This site on an Escherichia coli response regulator poses a mixed chemical problem. Nonpolar side chains on its strands and helices lie among lysines, acidic residues and exposed backbone, so a binder has to cover greasy surface while offering partners to the polar groups it takes away from water.

Target sequence: MIKILIVDDNKSRIEKLKSSLTELITKNMIRIDEKYTSDAAKIALKLNQYDYLILDVFLPKKDNYSPDERNGLGLLKQINSDSKFYSPKKIVGITAYLNDISRYEYEFREYASIIFEARRNDTGWLESIKKIIEKDVESQVSYNLNENDSVLITVHG

Starting antibody Fv: VH: QVQLVQSGAEVKKPGSSVKVSCKASGGNTIGWYFSWVRQAPGQGLEWMGGIDLDFGPANYAQKFQGRVTITADESTSTAYMELSSLRSEDTAVYYCARAIQVKPLNKVMDVWGQGTMVTVSS VL: QSVLTQPPSVSGAPGQRVTISCTGGNSNIGGGLLVHWYQQLPGAAPKLLIYGGSNRASGVPDRFSGSQSGTSASLAITGLQADDEADYYCQSYDLSLRGNFFGGGTQLTVL

All structures and outcomes here are computed predictions, and none comes from an assay. Numbering runs sequentially along each chain, not by an antibody scheme. Binder residues are labelled heavy or light, and unlabelled residues are the target's.

At the start, CDR-H2 lies over the strands around Lys90 and Ile114, CDR-H1 meets the helix bearing Lys135, CDR-H3 reaches Asn80 and Tyr111, and CDR-L3 faces Glu110. Each mutant is compared with the parent, meaning the best design so far.

## Heavy P57V

Heavy Pro57, in CDR-H2, rests against Ile114 on a target strand. With valine in its place, the mutant comes out ahead in the prediction and becomes the parent. Valine touches the same isoleucine, while heavy Glu74 adds packing against Lys135. A branched side chain or a less constrained backbone may fit this surface better.

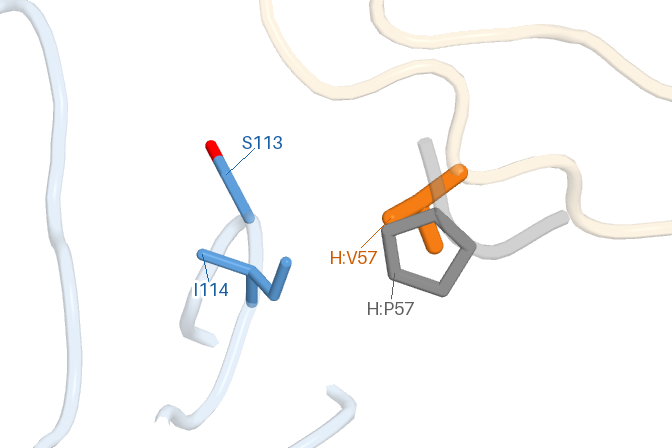
Heavy P57V beside Ser113 and Ile114, with the old side chain gray, the new one orange and target residues blue. Dashes in these pictures mark polar contacts in a single prediction; the discussion ignores those that don't recur across predictions.

## Heavy Q101M

Methionine replaces heavy Gln101 of CDR-H3, which hydrogen-bonds to the backbone of Pro88. The prediction is about level, and the parent stays. Methionine gives up that bond but lies along Lys89, Lys90 and Ile91, so nonpolar contact plausibly makes up for the loss.

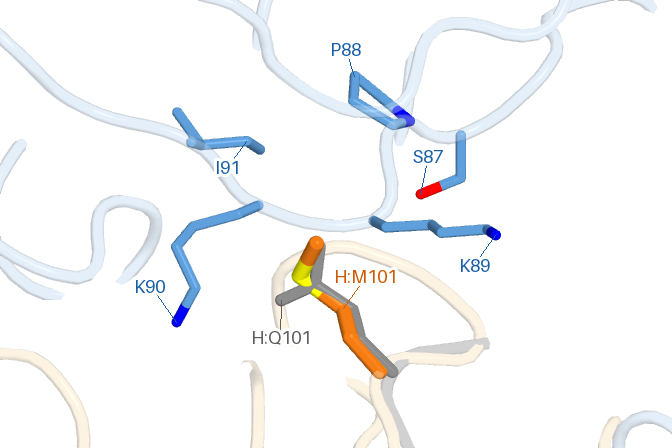
Heavy Q101M with the target stretch from Ser87 to Ile91.

## Light L33N

Light Leu33, in CDR-L1, only grazes Asn80. Changing it to asparagine makes binding more likely, by the model, and the edit is carried forward. The new amide hydrogen-bonds to Asn80, which probably suits that polar side chain better than a nearby hydrocarbon does. The gain comes even though heavy Lys103 loses its bond to the Phe85 backbone.

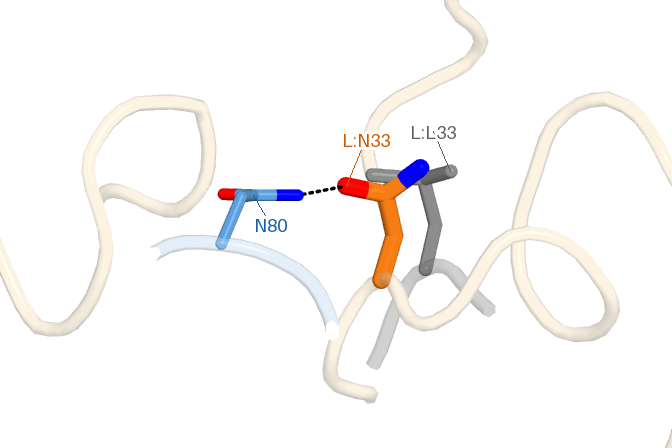
Light L33N next to Asn80.

## Heavy V102H

This edit puts histidine at heavy Val102, a CDR-H3 residue in faint contact with Ser87. The mutant falls behind in the prediction. The histidine's backbone bonds to Ser87, and heavy Lys103 regains its bond to Phe85, so the contacts do not explain the result. Added hydrogen bonds need not mean a better design.

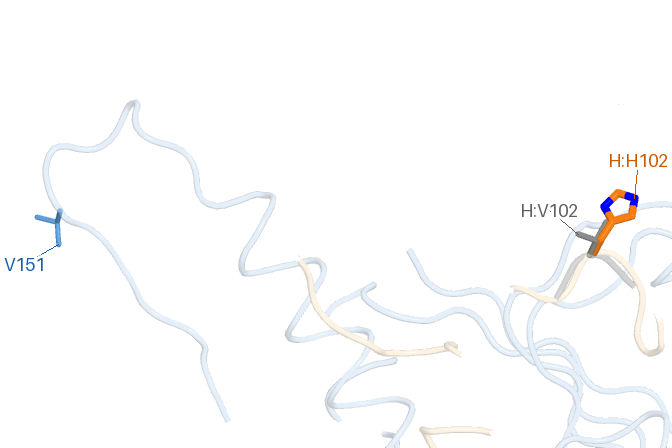
Heavy V102H shown with Val151.

## Heavy I30A

Heavy Ile30 of CDR-H1, which leans on Lys135 and Asp136, is trimmed to alanine. By the model, binding is about as likely as before, and the parent is retained. Alanine still reaches both residues, although heavy Asn28 loses its hydrogen bond to Ser139. The extra bulk of isoleucine seems to contribute little.

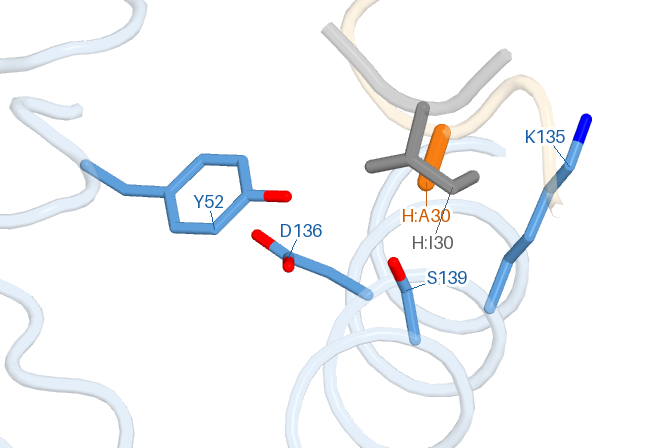
Heavy I30A near Tyr52, Lys135, Asp136 and Ser139.

## Heavy K103Y

In CDR-H3, heavy Lys103 hydrogen-bonds to the Ile79 backbone and lies against Asn80. Tyrosine here puts the mutant far behind in the prediction. The ring merely brushes Asn80 and Ser87, and the backbone bond is gone. Lysine's flexible chain can probably deliver its amine to a carbonyl that a rigid ring cannot reach with its hydroxyl.

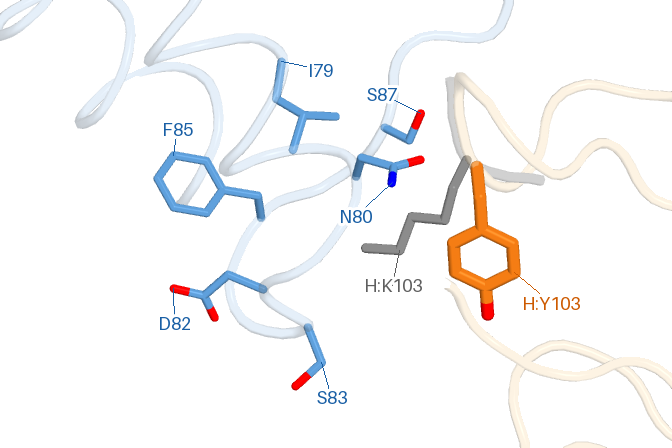
Heavy K103Y among Ile79, Asn80, Phe85 and Ser87.

## Light Y51P

Proline replaces framework residue light Tyr51, which touches Ile153 and Thr154 in the starting design but has no lasting contact in the parent. The prediction hardly moves, so tyrosine stays. Proline does not engage the target either. Elsewhere, light Leu95 gains contact with Glu110 and light Arg98 stops packing against Tyr106, shifts that may offset each other.

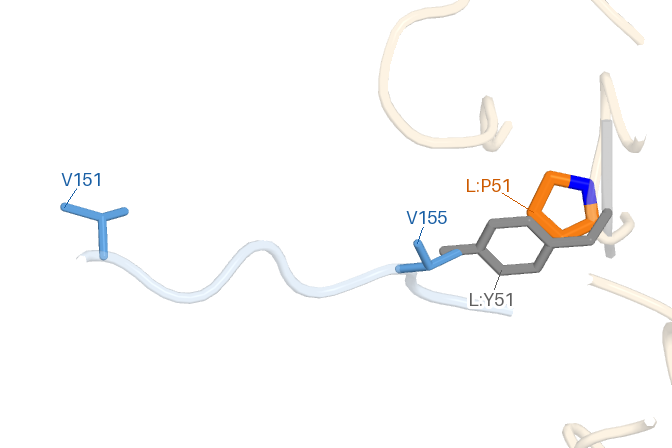
Light Y51P shown with Val151 and Val155.

## Heavy Q101D

Heavy Gln101, still bonded to the Pro88 backbone, now becomes aspartate. The model rates this mutant less likely to bind. Aspartate only skims Lys89 and Val155, and light Arg98 loses a salt bridge to Glu110, though heavy Lys103 recovers its Phe85 bond. Since methionine is tolerated, reach may be what this position needs, and a negative charge near target lysines appears to be no substitute.

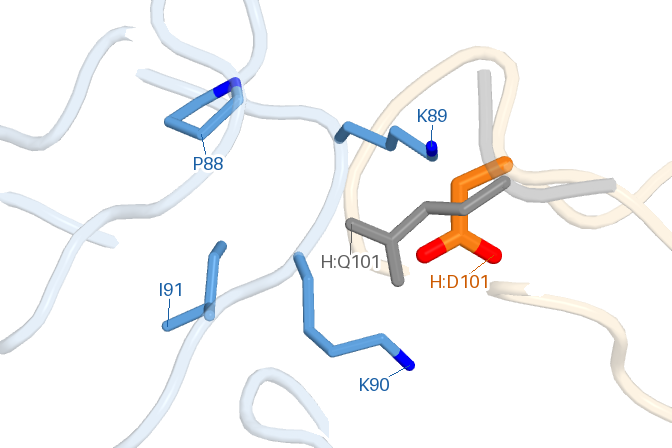
Heavy Q101D beside Pro88, Lys89, Lys90 and Ile91.

## Light R98K

Light Arg98 of CDR-L3 forms a salt bridge with Glu110, bonds to the Tyr106 backbone and presses against both residues. A lysine there comes out about even in the prediction and is not adopted. It keeps the bridge and packing at Glu110, while the Tyr106 contacts and the bond from light Tyr93 to Glu110 disappear. The charge pairing may be the more useful part of arginine's role.

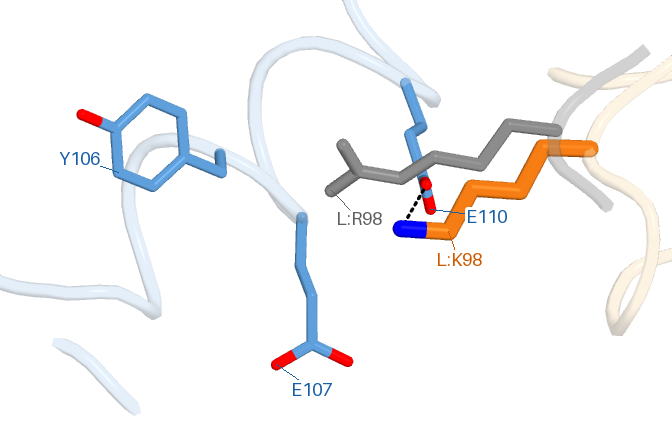
Light R98K with Tyr106, Glu107 and Glu110.

## Heavy P104S

Serine takes the place of heavy Pro104, a CDR-H3 residue nestled among Ile79, Asn80, Ile91 and Tyr111. In the prediction, the mutant trails the parent. Serine keeps Ile79 and Asn80 and makes a backbone bond to Ser87, but loses Ile91 and Tyr111. Heavy Gln101 and heavy Val102 pick up contacts, while heavy Lys103 slips off Asn80. Proline likely both fills a nonpolar hollow and holds the loop in shape.

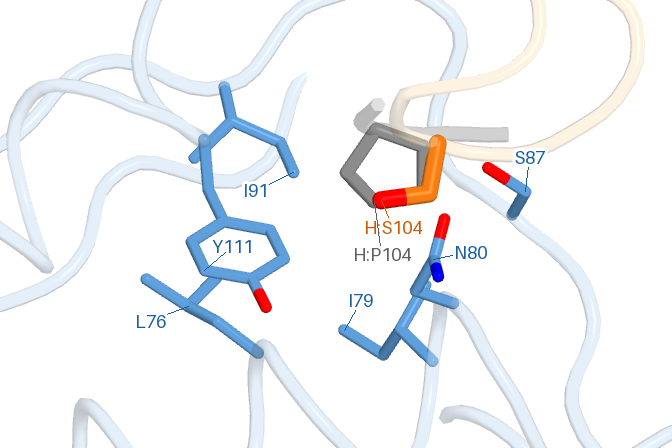
Heavy P104S amid Ile79, Asn80, Ser87, Ile91 and Tyr111.

## Light L95P

Light Leu95, in CDR-L3, makes glancing contact with Glu107 and Tyr111. Swapping it for proline leaves predicted binding essentially unchanged, and the parent stands. Proline has no persistent target contact, which suggests that the leucine's marginal ones are worth little.

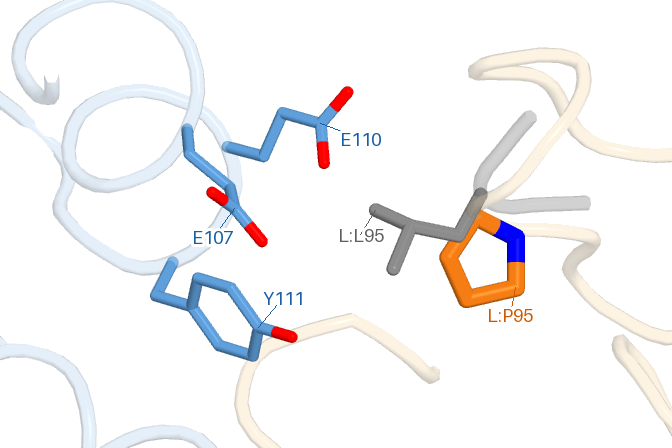
Light L95P near Glu107, Glu110 and Tyr111.

## Light Y93Q

Glutamine replaces light Tyr93, a CDR-L3 residue that hydrogen-bonds to Glu110. Binding becomes less likely, by the model. Glutamine bonds to Asn80 instead, and heavy Lys103 regains its Phe85 bond. Light R98K also loses the tyrosine's bond to Glu110, without a clear penalty, so the cost here may lie in removing an aromatic ring that supports the neighbouring loops.

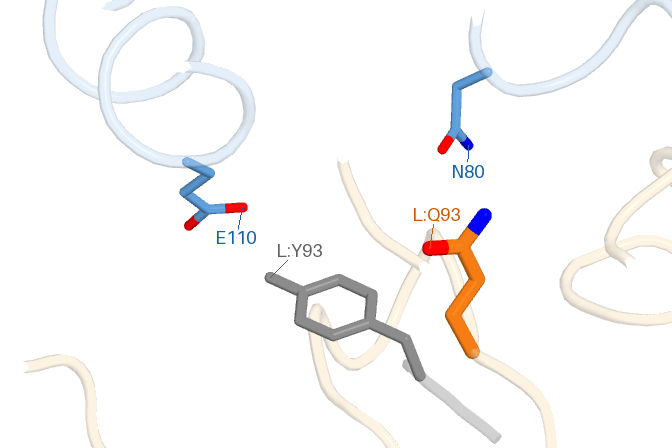
Light Y93Q with Asn80 and Glu110.

## Heavy D110F

Heavy Asp110 of CDR-H3 has no regular partner on the target in the parent. With phenylalanine there, the prediction is a near tie, and the edit is left out. The ring settles against Val151, and heavy Val102 meets Val155. Contact with this stretch near the target's C-terminus apparently adds little.

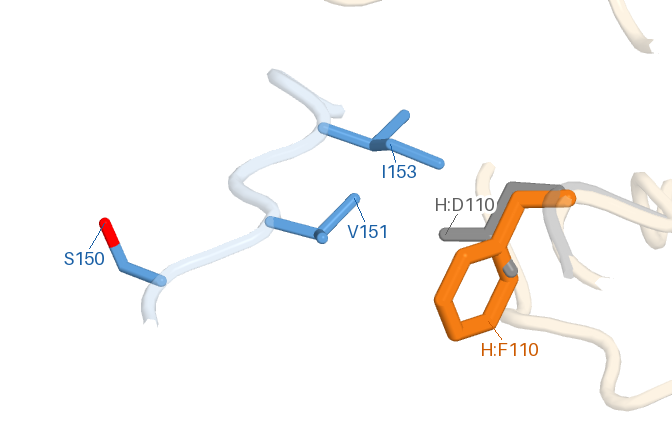
Heavy D110F beside Ser150, Val151 and Ile153.

## Heavy N106F

Heavy Asn106, also in CDR-H3, hydrogen-bonds to Asn80 and is changed to phenylalanine. This mutant comes out behind in the prediction. The ring scarcely reaches Asn80 and has no donor or acceptor to offer it, so the lost pairing with the target's amide is the likely cause.

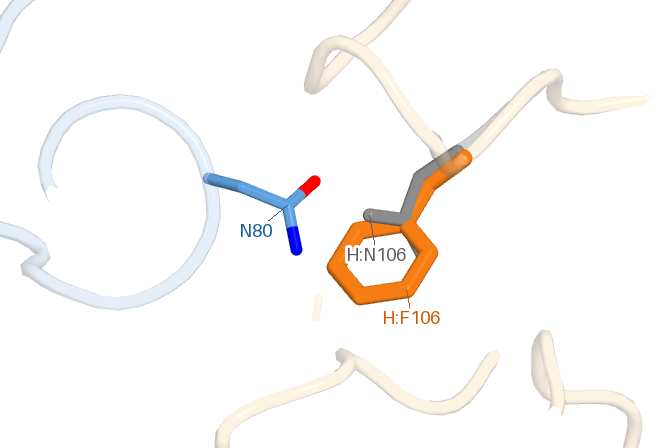
Heavy N106F next to Asn80.

## Heavy N28K

In CDR-H1, heavy Asn28 hydrogen-bonds to Ser139. Lysine at this position is neither more nor less likely to bind, by the model, and the parent is kept. It rests on Ser139 without the bond, and light Arg98 loses its salt bridge to Glu110. As with heavy I30A, the Ser139 bond looks dispensable, and even the bridge can evidently lapse without a clear cost.

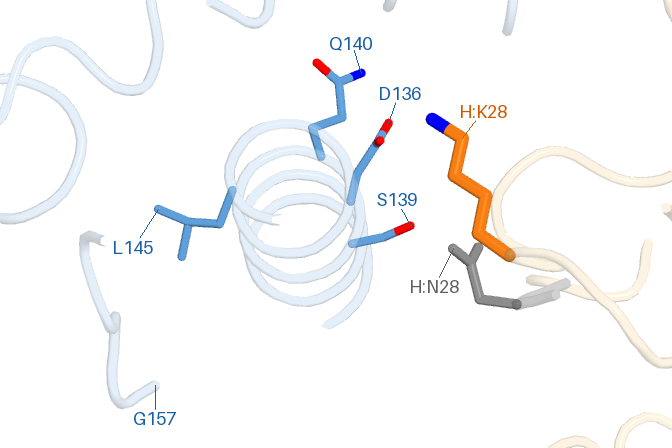
Heavy N28K near Asp136, Ser139 and Gln140.

## Light S58A

Alanine replaces light Ser58 of CDR-L2, which has no stable target contact in the parent. The two designs run level in the prediction, so serine remains. Alanine touches Leu152 and forms a backbone-to-backbone bond with it, as serine does in the starting design. Again, contact with the target's tail seems to count for little.

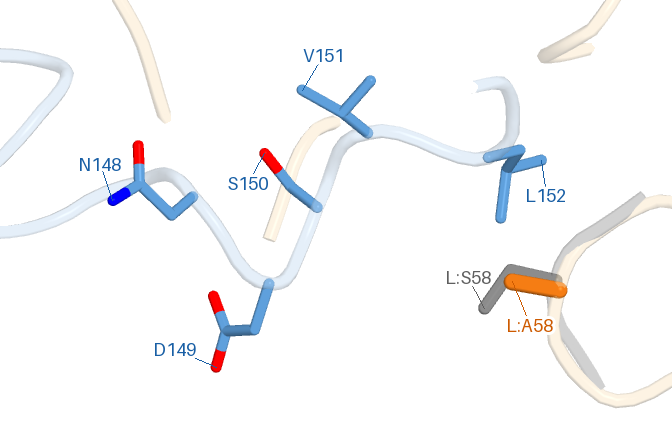
Light S58A along the target stretch from Asn148 to Leu152.

## Heavy L105F

Heavy Leu105 of CDR-H3 bonds through its backbone to Asn80 and fits against Asn80, Glu110 and Tyr111. Phenylalanine makes binding far less likely, by the model. It keeps the same partners, while light Arg98 loses its Glu110 salt bridge and heavy Lys103 regains its Phe85 bond. Heavy N28K loses that bridge harmlessly, so the contacts alone do not account for so large a drop. The broad, rigid ring may crowd a space that suits leucine.

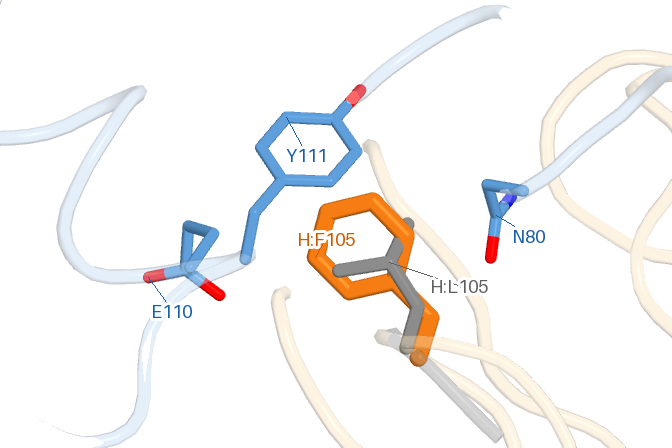
Heavy L105F against Asn80, Glu110 and Tyr111.

## The resulting design

The best design carries heavy P57V and light L33N, and it comes out far ahead of the start in the prediction, with a confidently modelled interface.

Final sequence: VH: QVQLVQSGAEVKKPGSSVKVSCKASGGNTIGWYFSWVRQAPGQGLEWMGGIDLDFGVANYAQKFQGRVTITADESTSTAYMELSSLRSEDTAVYYCARAIQVKPLNKVMDVWGQGTMVTVSS VL: QSVLTQPPSVSGAPGQRVTISCTGGNSNIGGGNLVHWYQQLPGAAPKLLIYGGSNRASGVPDRFSGSQSGTSASLAITGLQADDEADYYCQSYDLSLRGNFFGGGTQLTVL

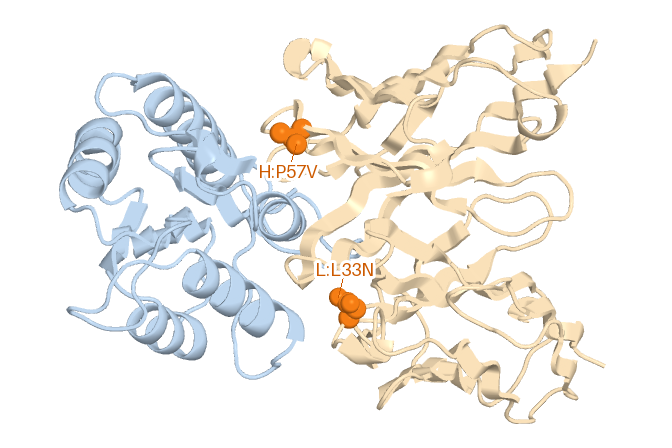
The whole final complex, with the target pale blue, the binder pale orange and the side chains changed by heavy P57V and light L33N as orange spheres.

## What this target wants

The predictions favor a close fit around Asn80 and the adjoining nonpolar surface of Ile79, Ile91 and Tyr111. That means a long, flexible donor at heavy Lys103, a compact ring at heavy Pro104 and an aliphatic side chain at heavy Leu105, with the amides of heavy Asn106 and light Asn33 pairing with Asn80. Heavy position 101 accepts the length of glutamine or methionine. Facing Glu110, the model prefers tyrosine to glutamine at light 93 and takes either arginine or lysine at light 98.

On the strands, it favors valine over proline at heavy 57, against Ile114. Heavy Phe55 covers the neighbouring hydrophobic patch, heavy Asp52 and heavy Asp54 pair with Lys90, and heavy Glu74 pairs with Lys135, though no mutant tests these positions.

The predictions argue against aromatic replacements at heavy 102, 103, 105 and 106, most strongly at 103 and 105, and against aspartate at heavy 101 or serine at heavy 104. They show little reward for the CDR-H1 edits or for added contact with the target's tail.